User: The target is a STAS domain-containing protein from Leptotrichiaceae: MDNFLYAKLNNEYVFKICGKATMKNSKIFSDFVDDKINESEGISFDMSETTYMDSTFLGLVAKYSIDVKMNKGKSLVILNPSEEAYMFLKQTGIIKFIELISKEDISNYTEHISGNDFSNMDEKSKYILEMHEILMGLNEENEKVFKPVVDAMKKVIK

The starting design is a 93-residue minibinder: MSEELKYEMLKILVEQYEKGNPIYFQLVAQDLLNRYENHVGSNKLYFKIAKKVLNFLDSKDLKKVAEEIVEDMAKLLGVDLEKVMKEVEEEMQ

Structure prediction before any mutation:
Amino acid sequence: MDNFLYAKLNNEYVFKICGKATMKNSKIFSDFVDDKINESEGISFDMSETTYMDSTFLGLVAKYSIDVKMNKGKSLVILNPSEEAYMFLKQTGIIKFIELISKEDISNYTEHISGNDFSNMDEKSKYILEMHEILMGLNEENEKVFKPVVDAMKKVIK
Amino acid sequence: MSEELKYEMLKILVEQYEKGNPIYFQLVAQDLLNRYENHVGSNKLYFKIAKKVLNFLDSKDLKKVAEEIVEDMAKLLGVDLEKVMKEVEEEMQ
């Protein structure tokens, strides 16, 4: 089942990413995280049940890794990544900008994240473009791999 | 999506297939599907490819499934796969 859960632990938030995290559900996740990030001392993403991430969601993870480092002086924490999640994070180079932690199961995820998807195609296209540009900026191999996608998006947005 | 960009994206997909890079292959394949204008509803070939891409890393024969995805994607996009494969092979030498 594809969903997002969260828990507040002291002054930090842990967000659990279950199933597939993609452009179809990234906005719901990012809107909720954005609402909480400024009131917290740190955030963690629990990827123990993450089965798939596309380039848009990986760009979003990279965005938060940069944001947390710049604004809080900390690394974004990824808790208990599944084998699948680890492979995506490693290949895209995101692993260099995050902290991987193995921890005992956090079993009090009682809150479900819900929200609204994109209101229009222009908003959606700009969001996806932004996430790909962030991912491209991480290293030269990402730039080579994702440049045709970005070029295609820029032509449609015009 | 223009014909040139369909060609370029398929070329990147073929490059990841030839390099044996399964994570980039899956990510590019998914991006191609996301950019395909006619992905809604009733396109049987589109959904066939989408299912293979989502299950790709769990496949017992990654090379075979990747080859099937490349072939079906070229058909979906209307791109000459033999031309793309020839160019990729030449550039990787």
């Amino acid at each position: 089942m594809d969903n997002f859960l969260y828990a507040k632990l002291n002054n930090e938030y842990v967000f659990k990413i279950c199933g597939k995290a993609t452009m179809k559900n990234s906005k719901i996740f990012s809107d909720f995280v954005d609402d909480k990030i400024n009131e917290s001392e740190g955030i963690s993403f629990d990827m123990s049940e993450t089965t798939y991430m596309d380039s848009t969601f990986l760009g979003l993870v990279a965005k938060y890794s940069i944001d947390v480092k710049m604004n809080k002086g900390k690394s974004l924490v990824i808790l208990n990544p599944s084998e699948e999640a680890y492979m995506f994070l490693k290949q895209t180079g995101i692993i260099k900008f995050i902290e991987l932690i193995s921890k005992e199961d956090i079993s009090n995820y009682t809150e479900h994240i819900s929200g609204n998807d994109f209101s229009n195609m222009d908003e959606k296209s700009k969001y996806i473009l932004e996430m790909h540009e962030i991912l491209m900026g991480l290293n030269e191999e990402n730039e080579k791999v994702f440049k045709p996608v970005v070029d295609a998006m820029k032509k449609v947005i015009k | 999506m223009s014909e040139e960009l369909k060609y370029e994206m398929l070329k990147i997909l073929v490059e990841q297939y030839e390099k044996g890079n399964p994570i980039y292959f899956q990510l590019v394949a998914q991006d191609l599907l996301n950019r395909y204008e006619n992905h809604v509803g009733s396109n049987k070939l589109y959904f066939k490819i989408a299912k293979k891409v989502l299950n790709f890393l769990d496949s017992k024969d990654l090379k075979k499934v990747a080859e099937e995805i490349v072939e079906d994607m070229a058909k979906l996009l209307g791109v000459d796969l033999e031309k793309v494969m020839k160019e990729v092979e030449e550039e990787m030498q």

How does it sit on the target?

Expert: Binder helix 2 supplies most contacts. Its I23 and L27 lie against target F88, while its Y24, Q30 and D31 form hydrogen bonds. Helix 1 runs along the target from E141 to K155, and helix 3 reaches target Y52 and F88. All structures and binding effects here are computed by a model, not measured.

User: What does Q16E do in binder helix 1?

Expert: It scores far below the starting design, our first parent. Q16 grazes target V145, whereas the glutamate has no lasting contact and the binder sits differently. So small a lost contact does not explain the drop.

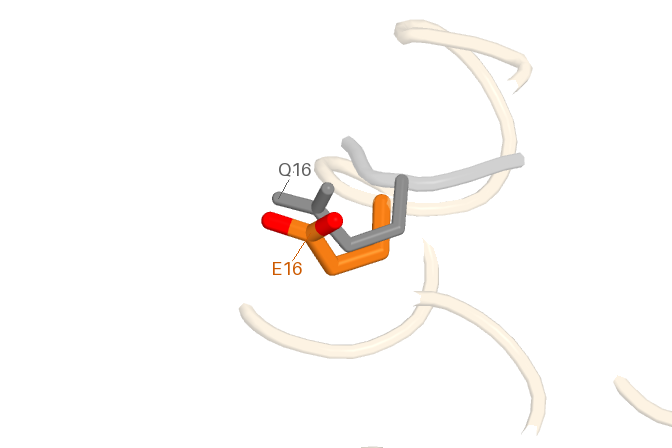
Q16E, with the old binder laid onto the new pose: old side chain gray, new orange, and target residues, blue elsewhere, too distant to draw. The close-ups each come from a single predicted structure, whose polar contacts are dashed; the text goes by what most predictions agree on, which may be fewer bonds.

User: And D31Y, in helix 2?

Expert: This variant is predicted to bind far worse. D31 hydrogen-bonds to target S55 and H132 and rests against V149; with tyrosine, the binder cannot be placed reliably. The ring is probably too large for this polar site.

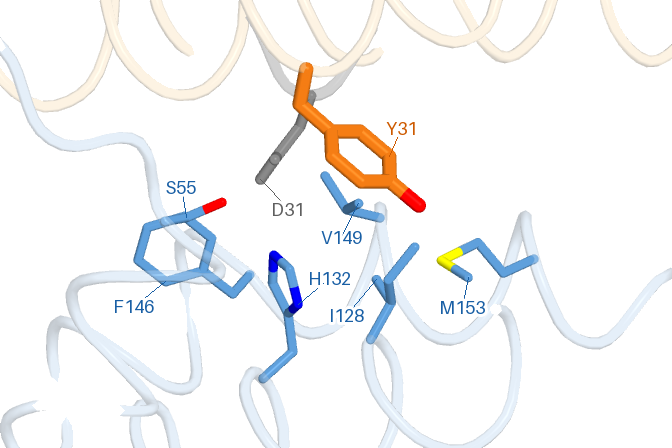
D31Y with target S55, H132 and V149.

User: What about Y24S, in the same helix?

Expert: It is predicted to destabilize the complex greatly. Y24 lies against target Q91, E141 and V145, hydrogen-bonding to N142 and the Q91 backbone. Serine keeps a hydroxyl but presumably lacks the reach, and no dependable arrangement emerges.

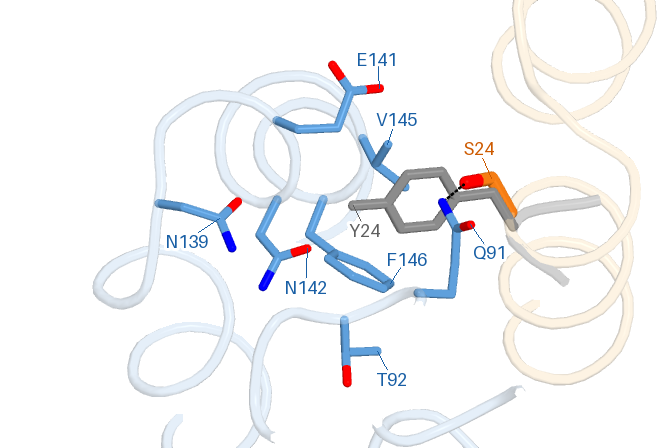
Y24S with target Q91, E141, N142 and V145.

User: How does D31I fare?

Expert: It scores far below the parent, with an uncertain placement. Isoleucine is smaller than tyrosine but cannot hydrogen-bond to target S55 or H132, suggesting that aspartate's polar chemistry matters as well as its size.

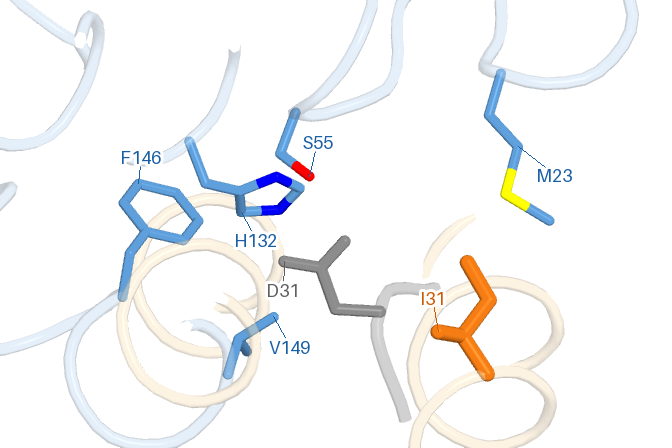
D31I laid onto the earlier pose, with target S55 and H132.

User: What happens with E8Y, in helix 1?

Expert: Predicted binding is much worse. E8 sits near target D151, so removing its negative charge might seem helpful, yet the tyrosine variant has no convincing binding mode. The contacts leave this unexplained.

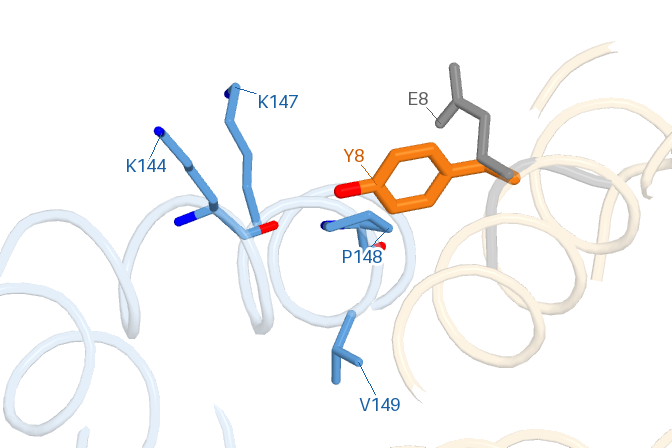
E8Y laid onto the earlier pose, with target K144, K147 and P148.

User: And L54R, in helix 3?

Expert: It scores above the parent and is carried forward. Leucine rests on target Y52, while arginine only brushes target K20, and binder Q26 gains a hydrogen bond to Y52. The benefit may be indirect, through a changed fit around that tyrosine.

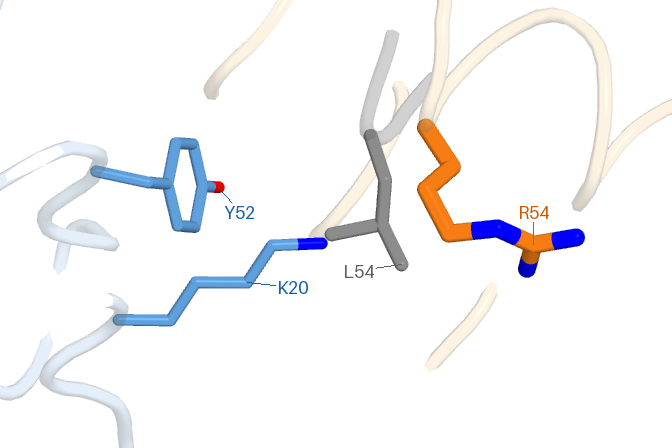
L54R with target K20 and Y52.

User: What does L27F do in helix 2?

Expert: The mutation is predicted to destabilize the complex severely compared with the L54R parent. L27 nestles among target D54, L58, F88 and F146. Phenylalanine is also hydrophobic, but yields no reliable placement, perhaps because its rigid ring overfills the space.

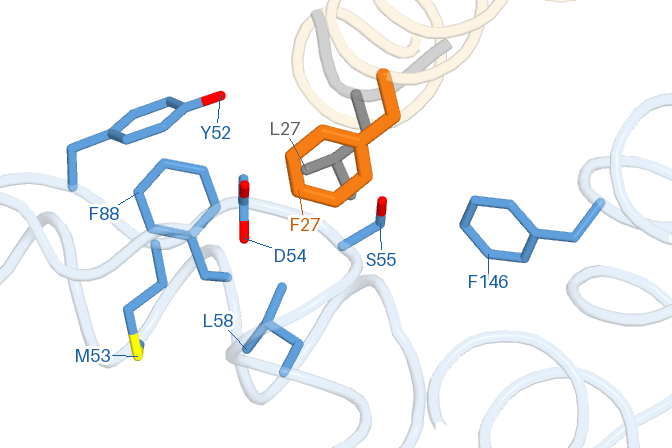
L27F with target D54, L58, F88 and F146.

User: And I23K, one turn earlier?

Expert: It scores far below the parent. I23 contacts target M87, F88 and Q91, a largely nonpolar patch where burying a charge is likely costly. Where the lysine variant sits is uncertain.

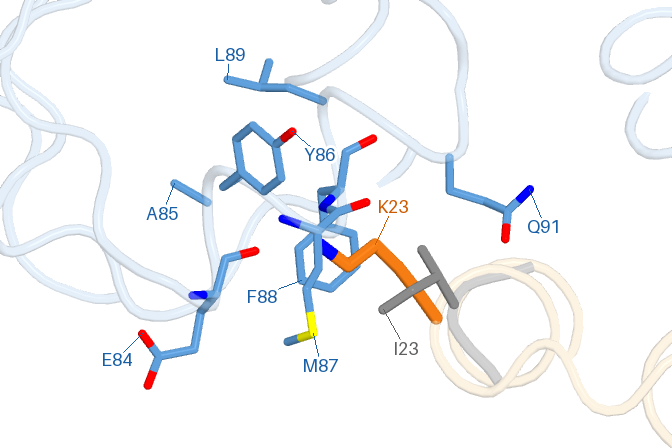
I23K laid onto the earlier pose, with target M87, F88 and Q91.

User: How about L57I, in helix 3?

Expert: It is predicted to bind worse. Leucine leans on target F88, whereas isoleucine only skims M87. Binder K19 gains a salt bridge to target E141 and binder R54 settles against target K20, but the binder's Q26 loses its hydrogen bond. Branching nearer the backbone may keep the side chain from reaching F88.

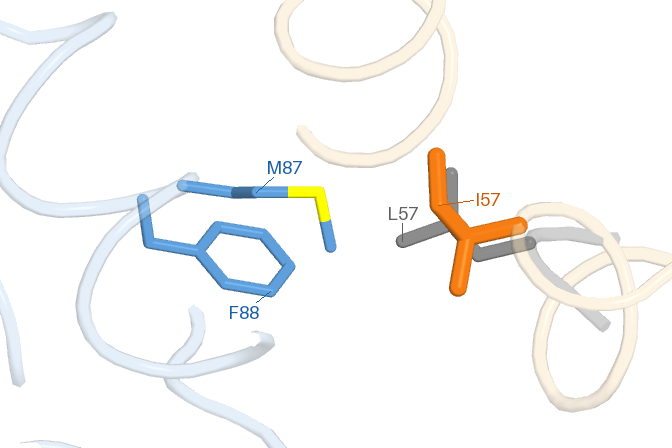
L57I with target M87 and F88.

User: What about Q26I, in helix 2?

Expert: This variant scores far below the parent. Isoleucine touches target Y52 and F88 but cannot keep glutamine's hydrogen bond to Y52. The binder shifts, and its L5 and M9 lose contacts, so the local packing may come at helix 1's expense.

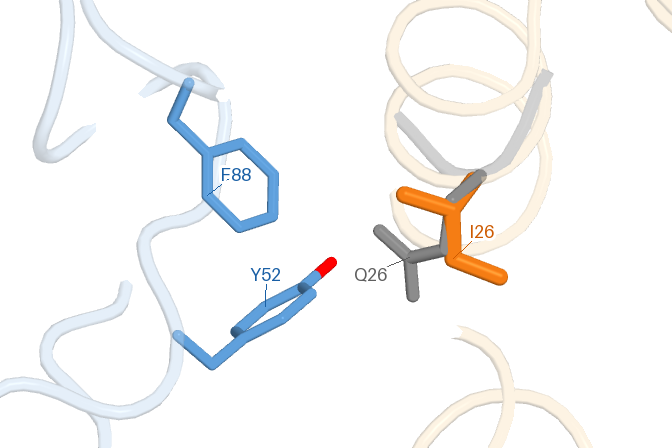
Q26I with target Y52 and F88.

User: And L57V?

Expert: Valine is predicted to destabilize the complex. It loses target F88 and finds no steady replacement, while binder L5 loses contacts and Q26 its hydrogen bond. Together with L57I, this suggests that leucine's reach and shape matter.

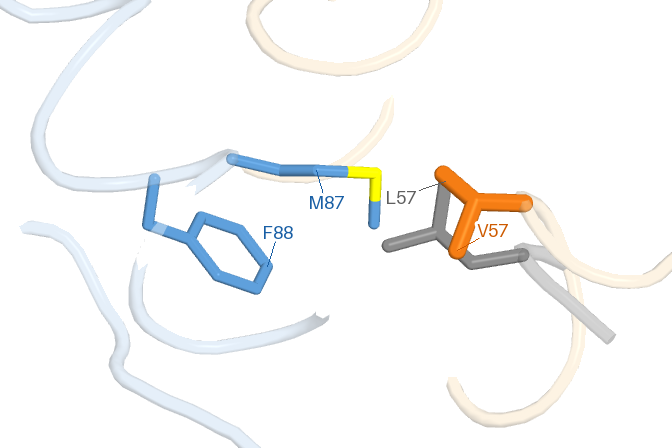
L57V with target M87 and F88.

User: What does Q30W do in helix 2?

Expert: It scores below the parent, where Q30 only grazes target Y52. Tryptophan lies against Y52 and hydrogen-bonds to it, and binder E8, I12 and Y24 gain contacts. However, helix 1 loses packing against target V145, P148 and D151, which may outweigh those gains.

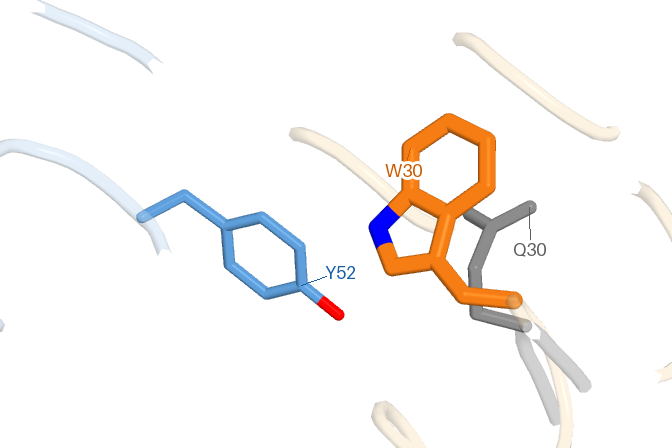
Q30W with target Y52.

User: How does Y24E fare?

Expert: It is predicted to bind far worse, with no trustworthy placement. Glutamate removes the ring that rests on target Q91 and V145, and its charge could also repel target E141.

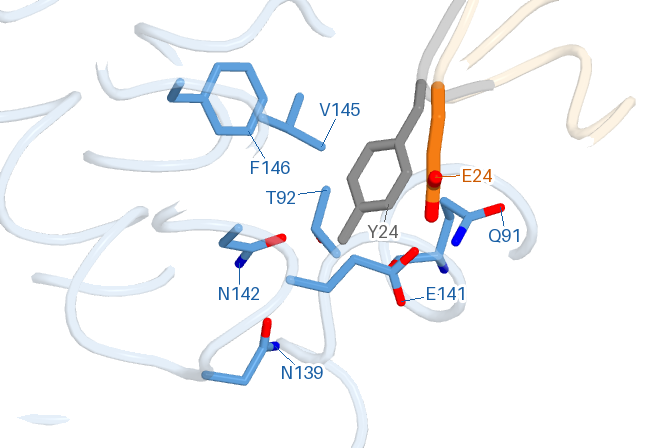
Y24E laid onto the earlier pose, with target Q91, E141 and V145.

User: And Y24N?

Expert: It too scores far below the parent and leaves the binding mode unresolved. Asparagine is neutral and can hydrogen-bond, so the likely problem common to all three replacements is losing tyrosine's ring and reach.

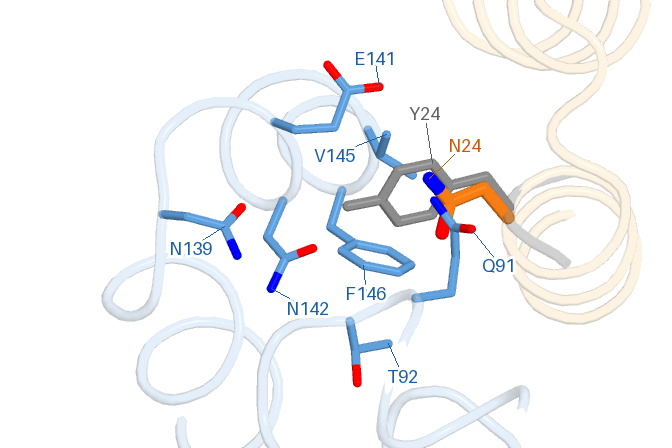
Y24N with target Q91, N142 and V145.

User: What about Y7K, in helix 1?

Expert: It is predicted to bind better and joins L54R in the parent. Neither tyrosine nor lysine touches the target consistently, so the contacts do not account for the gain.

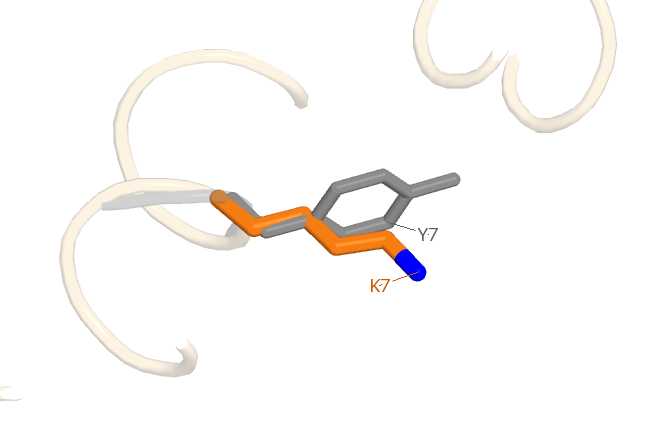
Y7K, with no target residue near enough to draw.

User: And R35M, in helix 2?

Expert: This mutation is predicted to stabilize the complex greatly, and it is kept. Arginine contacts target M153; methionine covers both A152 and M153, probably suiting that nonpolar surface because it is flexible and uncharged. Helix 1 also trades some contacts for others: binder L5 reaches target V156, and binder E8 forms a salt bridge with target K155.

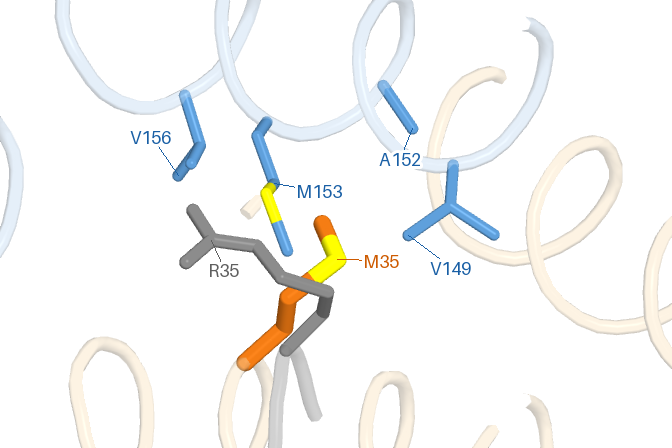
R35M with target V149, A152, M153 and V156.

User: What does Q16D do?

Expert: It scores about level with the new parent and is not kept. Both side chains merely brush target V145, and added contacts from binder N34 and N38 bring no clear benefit. Negative charge alone thus seems a poor explanation for Q16E, although the parents differ.

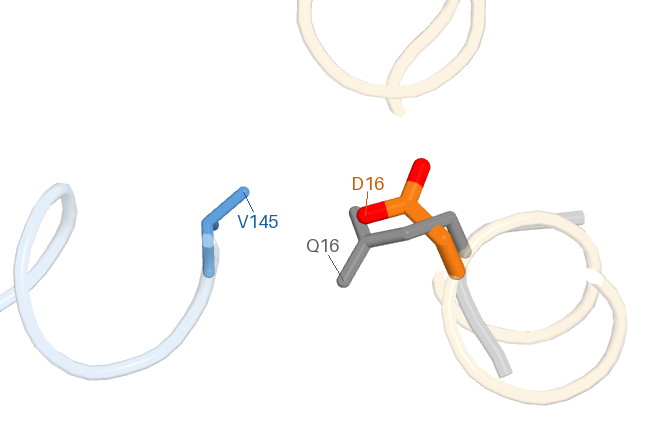
Q16D with target V145.

User: And Q30R?

Expert: Predicted binding is essentially unchanged, so the parent stays. Glutamine's hydrogen bond to target Y52 gives way to glancing contacts with Y52 and D54, suggesting that this bond is dispensable.

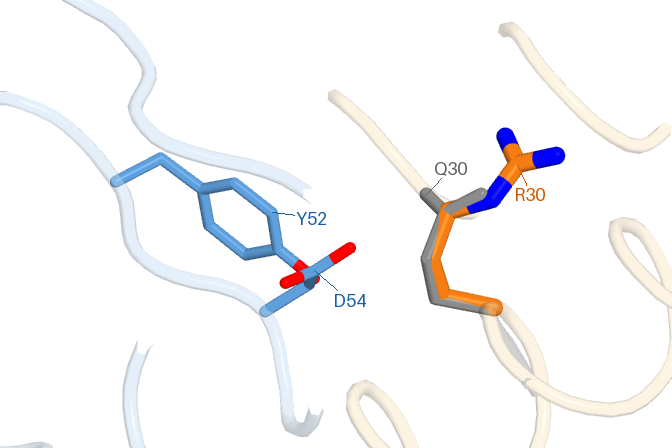
Q30R with target Y52 and D54.

User: Which design comes out best overall?

Expert: Y7K/R35M/L54R, which scores far above the start and has a confidently predicted interface: MSEELKKEMLKILVEQYEKGNPIYFQLVAQDLLNMYENHVGSNKLYFKIAKKVRNFLDSKDLKKVAEEIVEDMAKLLGVDLEKVMKEVEEEMQ

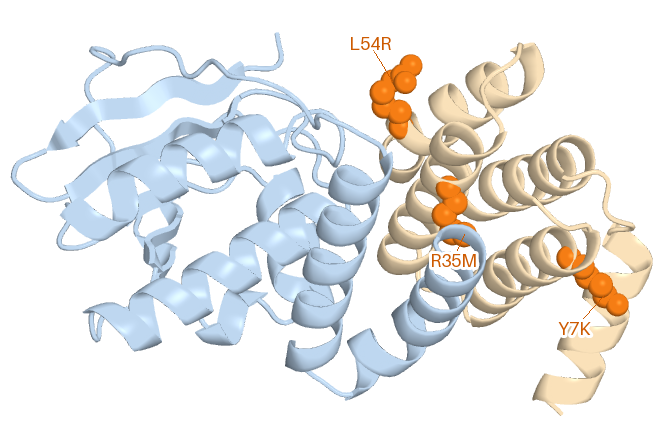
The final complex, target pale blue and binder pale orange, with the Y7K/R35M/L54R side chains as orange spheres.

User: What does this target want from a binder?

Expert: The predictions favor a closely fitted helix 2. Binder I23 and L27 supply aliphatic side chains around target F88, binder Y24 combines ring packing with hydrogen bonds, and binder D31 offers a short carboxylate to target S55 and H132. At binder position 35, methionine is preferred to arginine against target A152 and M153.

Around that core, they favor binder Q26 beside target Y52, binder L57 reaching toward target F88, and binder E8 near target K155. The binder's K7 and R54 help for less evident reasons.

They disfavor rings at binder positions 8, 27, 30 and 31, lysine at 23, smaller polar residues at 24, isoleucine at 26 or 31, beta-branching at 57, and glutamate at 16. Added hydrophobicity appears to pay only where it meets a nonpolar surface and fits the available space.